# Antibody variants against a bacterial cupin

This site on a bacterial cupin type-2 domain-containing protein poses a mixed chemical problem. Its loops and strands present hydrophobic side chains among charged groups and exposed backbone, so an antibody must cover nonpolar surface while finding partners for the polar atoms it buries.

Target: MKINHSSHEANRTEMEASMFHVIPRSEQKQSPNRTILFEGGRYGAPISLFLMDAEPGQGPALHVHPYPETWIVHSGEAEFTVGEQTIKGEAGDIIVVDPETPHRFVNTGTTRLEMTCIHASDHVIQTWL

Starting antibody Fv: VH: QVQLQQSGPRLVRPSQTLSLTCAISGDPNSILSYIWSWIRQSPSRGLEWLGRTLSFFPGKNEYAVSVKSRITVNPDTSRNQFTLQLNSVTPEDTALYYCARLGPGTSKHGENYWGQGTLVTVSS VL: QSALTQPASVSGSPGQSITISCTGTSSILNFSLSLTWYQQHPDKAPKVLLYMVSRRSSGVSSRFSGSKSGNTASLTISGLQAEDQADYHCSSVADSGEIVFGGGTKLTVL

Predicted complex (target, then binder):
């Protein structure tokens, strides 16, 4: 296996040679909406994560996955749409969504909503509705 | 209330790039929280969805297969707007172009918002 | 051609009920969750009537109703009025993730 010169000194080399990986906060790339994506496939991990930091009124549009998704609410409050149901979630709640179930959430509080969204897949697969 | 205002040229020559802009007003914080689409309409093909922003997540299935090699749709958070670029146009790209926020958005109201439409002619 | 098939035209007289069909191919993902009906008057953008097969958008008259059986959805307009003369489109999401529209149905009120 050949290592590219441009990645020889960087995270790529550490990733390939290590028994474990550390991705420092400073190296985590945040999307314009403050979301951080981690896809475990390049590390041999069978999960992916979204680290969410949503302002009041924000949240993803309705979508589905071919795998289950687990939500962990760290702070704030949200309204979850799961299938045809609407449920309220608050800090400390863990919510599991079955495969092929339409879902979304929105920050209905007055403070920032912080959540982890765990995808049972080494990369994100989603269909927007 | 949300309003979408379109702008851009109405005449484009073959082989050039068609560029349109959709400005969003009446919705604070909205560009990153929703999915925004470009749709076109012609007598021969009816309504065709072209593509969307997926700025909330890294995008898969952002563009219709028929145009995915030529299209780019980009959000601009600083101006609360999003754009369409369609490269290498031909007369077959002549159509009425709409920007829109499609889909239910939520399960409660079924809200859609559409721009006013821009008729774009591709002709030499 | 389109993954959603609609009749090209339908006509009816004032006061009658009419039905417009929309049939999806097997490539339509989540038909019952994403099936949407639009009304479009000349020179206007489409306006949502129904979403998720049968749910009325805000302000839409109860004269408009929707149902489905298998892969065929139906829009029913009861008590037909002159202002109902318009084009009607269905849309849904294909298994590719693309949004698809039917070819449209021109409703003429006689």

Structures and outcomes alike are computed rather than measured, with each mutation's effect inferred from a predicted interface. Numbering is sequential along each chain, and each mutant is built on the running best.

## Heavy-chain Ser55Met/light-chain Met52Tyr

Ser55Met/Met52Tyr is predicted to leave an equally good binder, so the start remains the running best. Heavy-chain Ser55 in CDR-H2 grazes target Ser31, Pro32 and Asn33. Methionine settles against Pro32, but neighbouring Phe56 loses its backbone hydrogen bond to target Asn33. Light-chain position 52 in CDR-L2 merely trades a glancing contact with target Leu62 for one with Pro102.

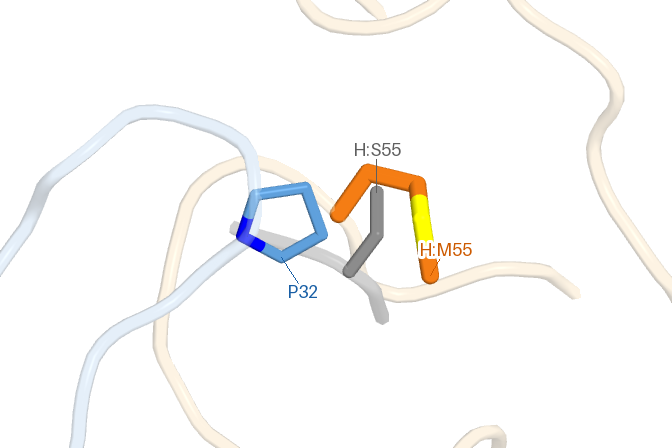
Heavy-chain Ser55Met beside target Pro32, with the old side chain gray, the new one orange and the target blue. The close-ups each come from a single predicted structure, whose polar contacts are dashed; some don't hold up in repeat predictions, and the text doesn't count them.

## Heavy-chain Phe56Asn/Phe57Ser

By prediction, this mutant is probably a worse binder, and it is dropped. In CDR-H2, Phe56 lies against target Asn33, Met52, Gly59 and Pro60, and Phe57 against target Phe50, Gln126 and Trp128. The mutant cannot be placed reliably, so its contacts are unknown, but small polar side chains would plausibly cover this surface poorly.

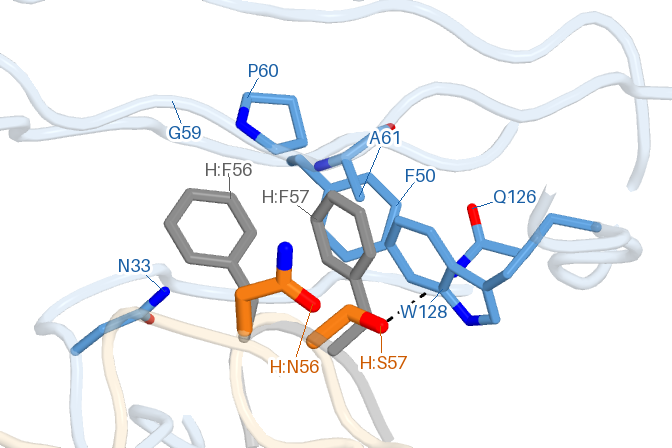
Heavy-chain Phe56Asn/Phe57Ser with target Asn33, Phe50, Pro60, Gln126 and Trp128.

## Heavy-chain Ile35Pro

The modelled interaction gains greatly in strength, and Ile35Pro is carried forward. This CDR-H1 isoleucine touches target Ala61 and Trp128, whereas proline keeps only Trp128. The gains lie nearby: heavy-chain Tyr34 takes up target Ala61, while heavy-chain Phe56 reaches target Gln58 and switches its backbone hydrogen bond from Asn33 to Thr35. Proline restricts the backbone and may thereby seat the surrounding loops better.

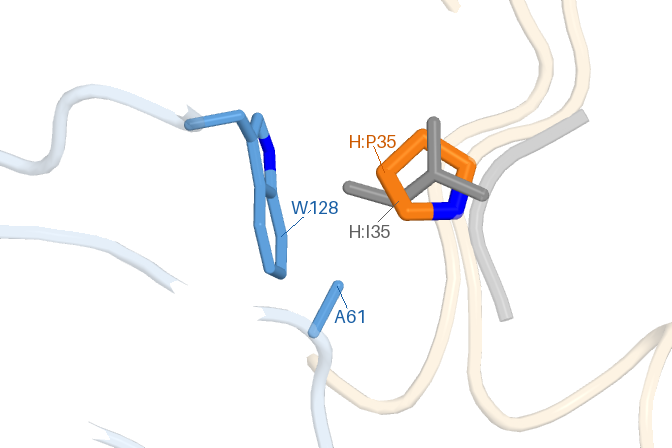
Heavy-chain Ile35Pro with target Ala61 and Trp128.

## Light-chain Asn30Tyr

Asn30Tyr gives a stronger predicted binder and joins the running best. The CDR-L1 asparagine only brushes target Val64 and Glu100, while tyrosine rests against both and reaches Thr127. The larger ring seems to fill a loose part of the interface, outweighing the contact that light-chain Leu33 loses with target Val64.

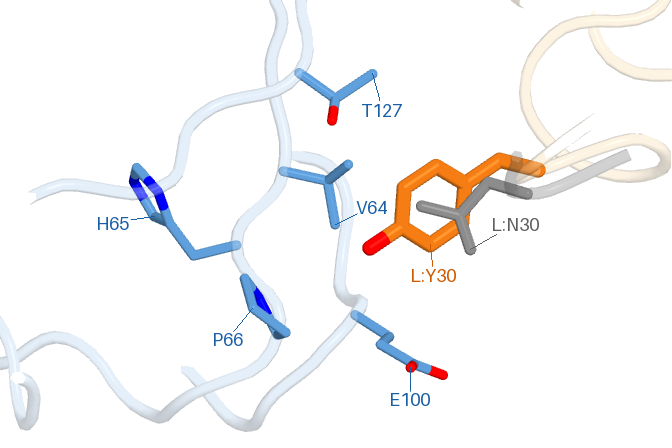
Light-chain Asn30Tyr with target Val64, His65, Pro66, Glu100 and Thr127.

## Light-chain Arg55Tyr/Gly97Asn

The prediction points to a better binder, and both mutations are kept. In CDR-L2, Tyr55 stays against target Glu84 but gives up arginine's salt bridge. In CDR-L3, where glycine has no stable contact, Asn97 hydrogen-bonds to target Thr127 and the Gln126 backbone. Heavy-chain Tyr34 and Lys108 also gain hydrogen bonds, to target Arg104 and Thr81 respectively. The new bonds may repay the lost charge pair, though neither mutation can be credited alone.

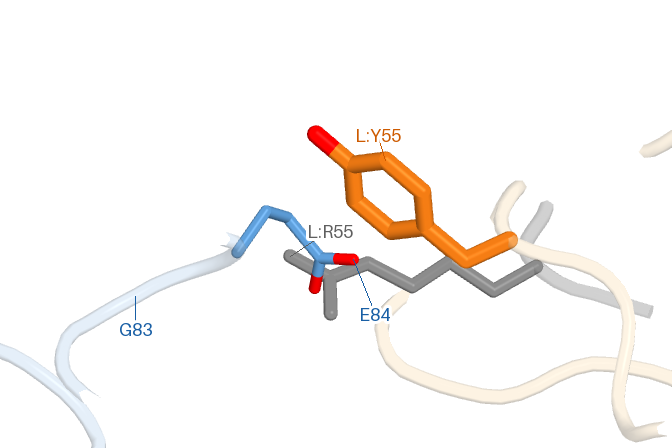
Light-chain Arg55Tyr with target Gly83 and Glu84.

## Heavy-chain Phe57Leu

The computed interaction loses much of its strength against the running best, and the mutant is dropped. By this stage Phe57 touches target Phe50, Met52, Pro60, His63, Gln126 and Trp128. Leucine retains only Phe50, and heavy-chain Phe56 loses its backbone bonds to target Ser31 and Thr35. Hydrophobicity alone appears insufficient in a pocket that suits a broad, flat ring.

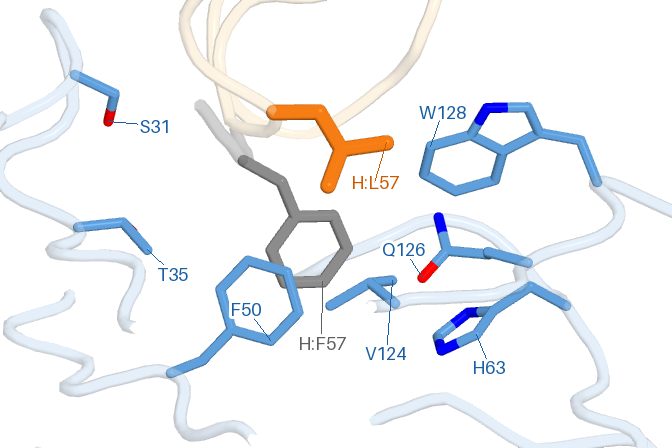
Heavy-chain Phe57Leu with target Ser31, Thr35, Phe50, His63, Gln126 and Trp128.

## Light-chain Tyr51Lys

Tyr51Lys leaves a far weaker predicted binder and is discarded. This framework tyrosine hydrogen-bonds to target Glu84. Lysine, despite its complementary charge, finds no lasting contact, and heavy-chain Lys108 loses its own salt bridge to that glutamate. Placement of the donor probably matters more here than added positive charge.

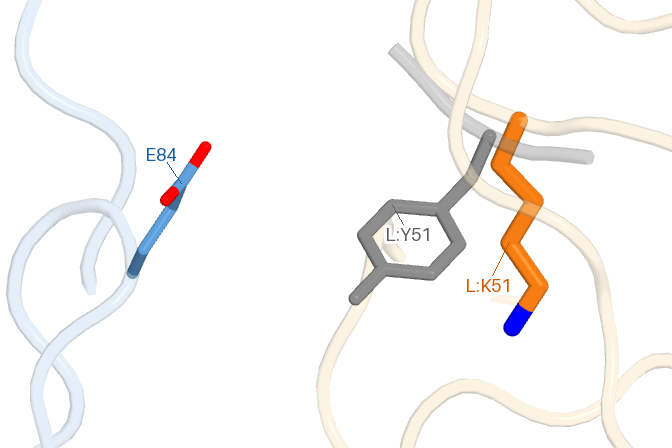
Light-chain Tyr51Lys with target Glu84.

## Heavy-chain Gly59Thr

Gly59Thr is probably neutral for predicted binding, and the running best stands. The CDR-H2 glycine makes no persistent contact, and threonine only skims target Leu37. Heavy-chain Ser55 gains contact with target Pro32, while heavy-chain His109 lets go of target Thr81 and Glu84. These shifts do not clearly explain the even result.

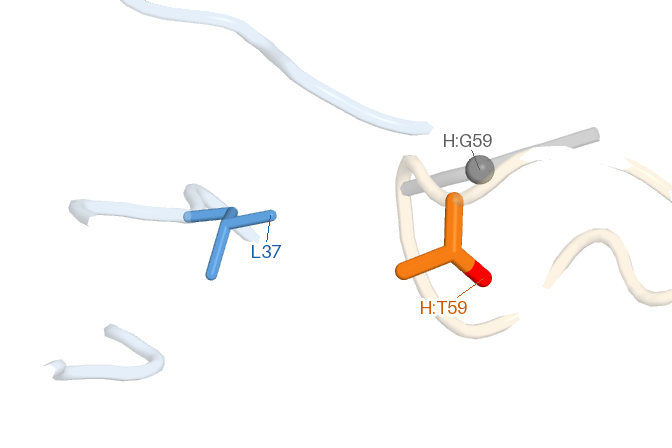
Heavy-chain Gly59Thr with target Leu37.

## Heavy-chain Lys108Gln

The modelled interaction loses strength, so lysine stays. From CDR-H3, Lys108 forms a salt bridge with target Glu84, hydrogen-bonds to that residue's backbone, and uses its own backbone to bond to target Thr81. Glutamine holds none of these, suggesting that the charge helps anchor the loop. A new hydrogen bond from light-chain Tyr55 to target Glu84 apparently cannot compensate.

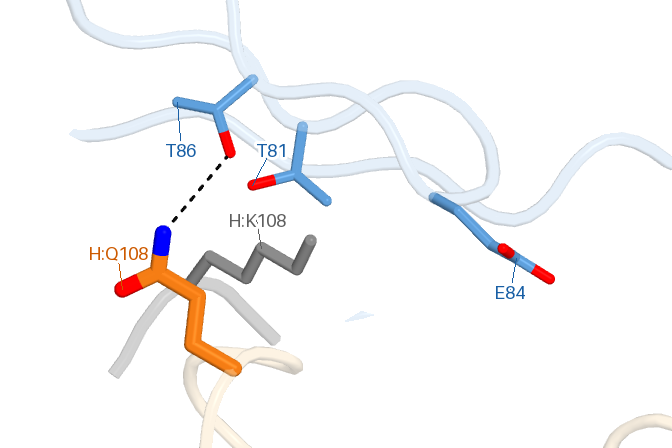
Heavy-chain Lys108Gln with target Thr81, Glu84 and Thr86.

## Heavy-chain Phe57Leu/Lys108Thr

This mutant is expected to bind far worse and is set aside. Leucine here keeps target Phe50, Met52, Pro60 and Trp128 but misses His63 and Gln126. Threonine preserves the backbone bond to target Thr81 while losing Glu84. Since Phe57Leu alone is already very costly, the share due to Lys108Thr is unclear.

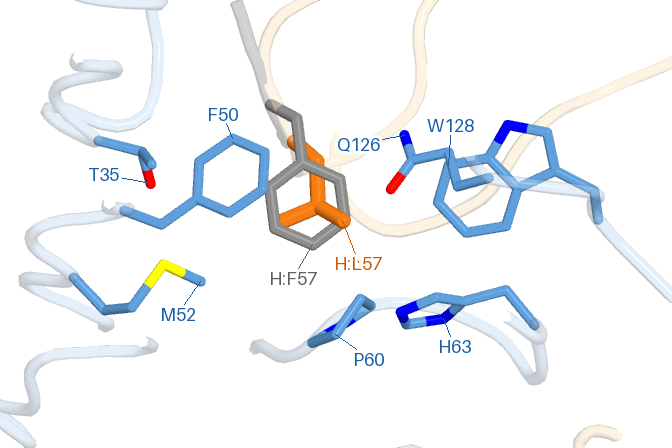
Heavy-chain Phe57Leu with target Phe50, Met52, Pro60, His63, Gln126 and Trp128.

## Heavy-chain His109Arg

The predicted interaction weakens against the running best, and histidine is retained. This CDR-H3 residue nestles against target Leu62, Thr81 and Glu84, hydrogen-bonding to Glu84 and the Gly83 backbone. Arginine makes no stable contact, and neighbouring Lys108 loses its salt bridge. A compact polar ring seems to fit where a long cation does not.

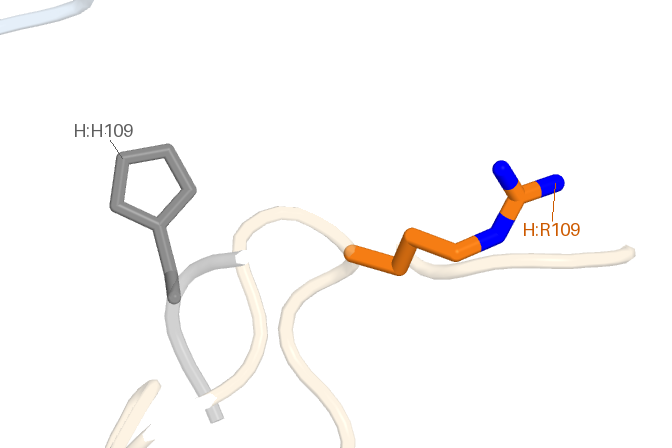
Heavy-chain His109Arg, with the old binder laid onto the new pose and no target residue close enough to draw.

## Heavy-chain Pro58Asn/Lys108Thr

The pair leaves a much weaker binder in the prediction, and neither is kept. Pro58 in CDR-H2 fits against target Lys29, Gln30, Ser31, Thr35, Leu37 and Phe50, whereas asparagine scarcely reaches Ser31. Thr108 has no settled contact, and heavy-chain Phe56 loses its backbone bonds to target Ser31 and Thr35. Both loops lose contacts, so the cost cannot be assigned to either mutation.

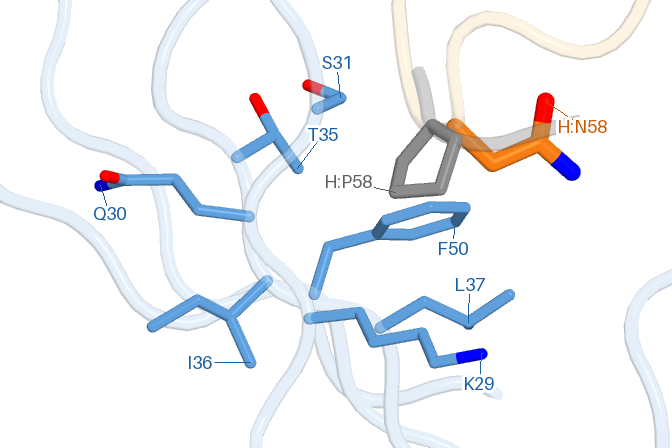
Heavy-chain Pro58Asn with target Lys29, Gln30, Ser31, Thr35, Leu37 and Phe50.

## Heavy-chain Pro35Tyr

Pro35Tyr is computed to be a far worse binder, so proline stays. Both residues touch target Ala61 and Trp128, but the surroundings shift: heavy-chain His109 replaces Tyr34 as the partner of target Arg104, heavy-chain Phe57 loses target Gln126, and heavy-chain Lys108 loses its bond to target Thr81. With isoleucine also well behind proline, compactness and backbone shape probably count most here.

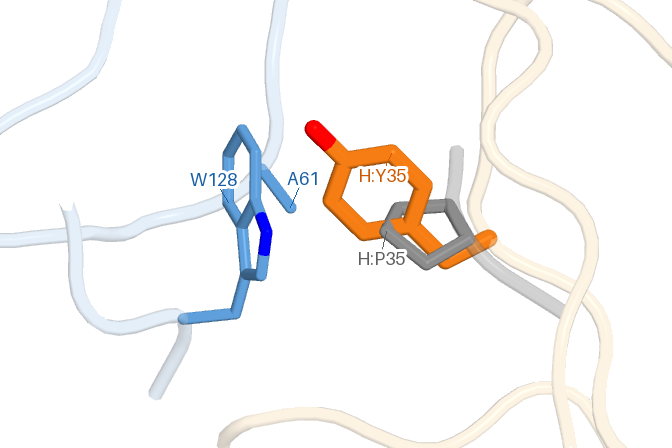
Heavy-chain Pro35Tyr with target Ala61 and Trp128.

## Heavy-chain Phe57Met

The modelled interaction loses strength, and the running best is unchanged. Methionine keeps target Phe50 and finds Val124 but surrenders the ring's other contacts. A new salt bridge from heavy-chain Lys60 to target Glu39 may soften the loss. Like leucine, this aliphatic side chain seems unable to fill the pocket as phenylalanine does.

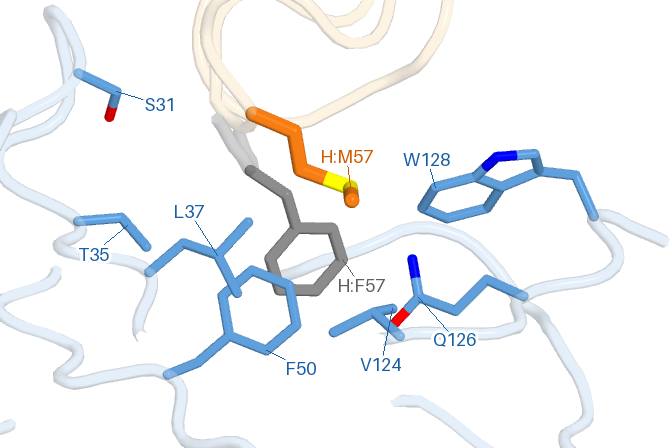
Heavy-chain Phe57Met with target Phe50, Val124, Gln126 and Trp128.

## Light-chain Val93His

Val93His leaves a weaker predicted binder and is not adopted. Either side chain at this CDR-L3 position touches target Thr127. With histidine, however, light-chain Asn97 loses its bond to the target Gln126 backbone, and heavy-chain Ser33 its bond to the target Gly59 backbone. The extra bulk may displace other parts of the interface.

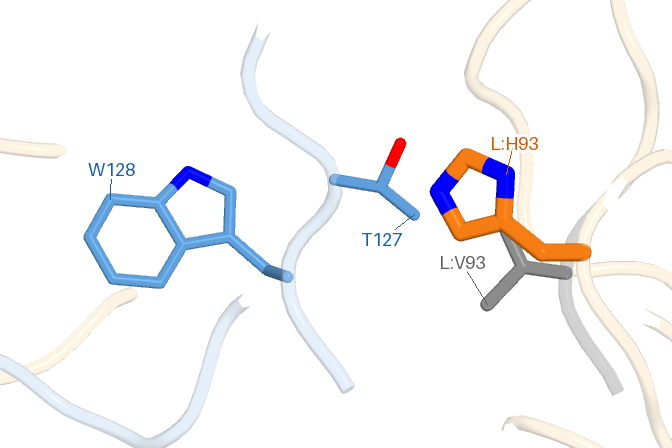
Light-chain Val93His with target Thr127 and Trp128.

## What this target wants from a binder

The overall best combines heavy-chain Ile35Pro with light-chain Asn30Tyr/Arg55Tyr/Gly97Asn. It is predicted to bind far better than the start, with a confidently modelled interface.

Final Fv: VH: QVQLQQSGPRLVRPSQTLSLTCAISGDPNSILSYPWSWIRQSPSRGLEWLGRTLSFFPGKNEYAVSVKSRITVNPDTSRNQFTLQLNSVTPEDTALYYCARLGPGTSKHGENYWGQGTLVTVSS VL: QSALTQPASVSGSPGQSITISCTGTSSILYFSLSLTWYQQHPDKAPKVLLYMVSYRSSGVSSRFSGSKSGNTASLTISGLQAEDQADYHCSSVADSNEIVFGGGTKLTVL

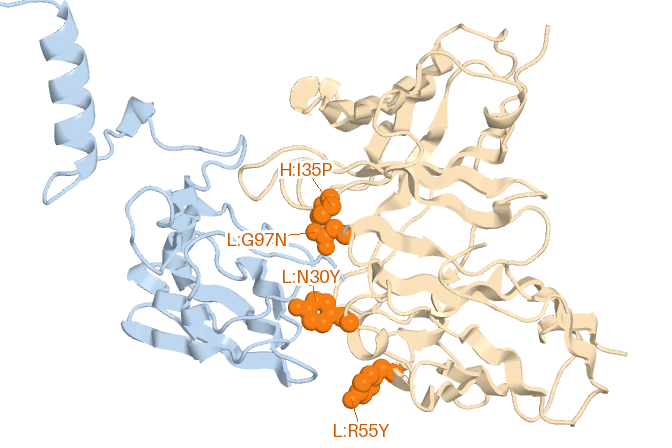
The final complex, with the target pale blue, the binder pale orange and side chains that differ from the start as orange spheres.

The predictions favor a hydrophobic heavy-chain Phe56, Phe57 and Pro58 segment against the target surface around Phe50, Met52, Pro60 and Trp128. The evidence is clearest for the ring at 57, since its neighbours change only in double mutants. Proline is the preferred support at heavy-chain 35.

Around target Glu84, they favor well-placed donors: heavy-chain Lys108 and His109, and light-chain Tyr51. Near target Thr127, they favor light-chain Tyr30 and a compact Val93, with light-chain Asn97 supported only together with Tyr55.

They argue against aliphatic replacements for heavy-chain Phe57, neutralizing heavy-chain Lys108, adding bulk at heavy-chain 35 or light-chain 93, and exchanging a fitted hydrogen-bonding ring for lysine or arginine simply because a target carboxylate is close.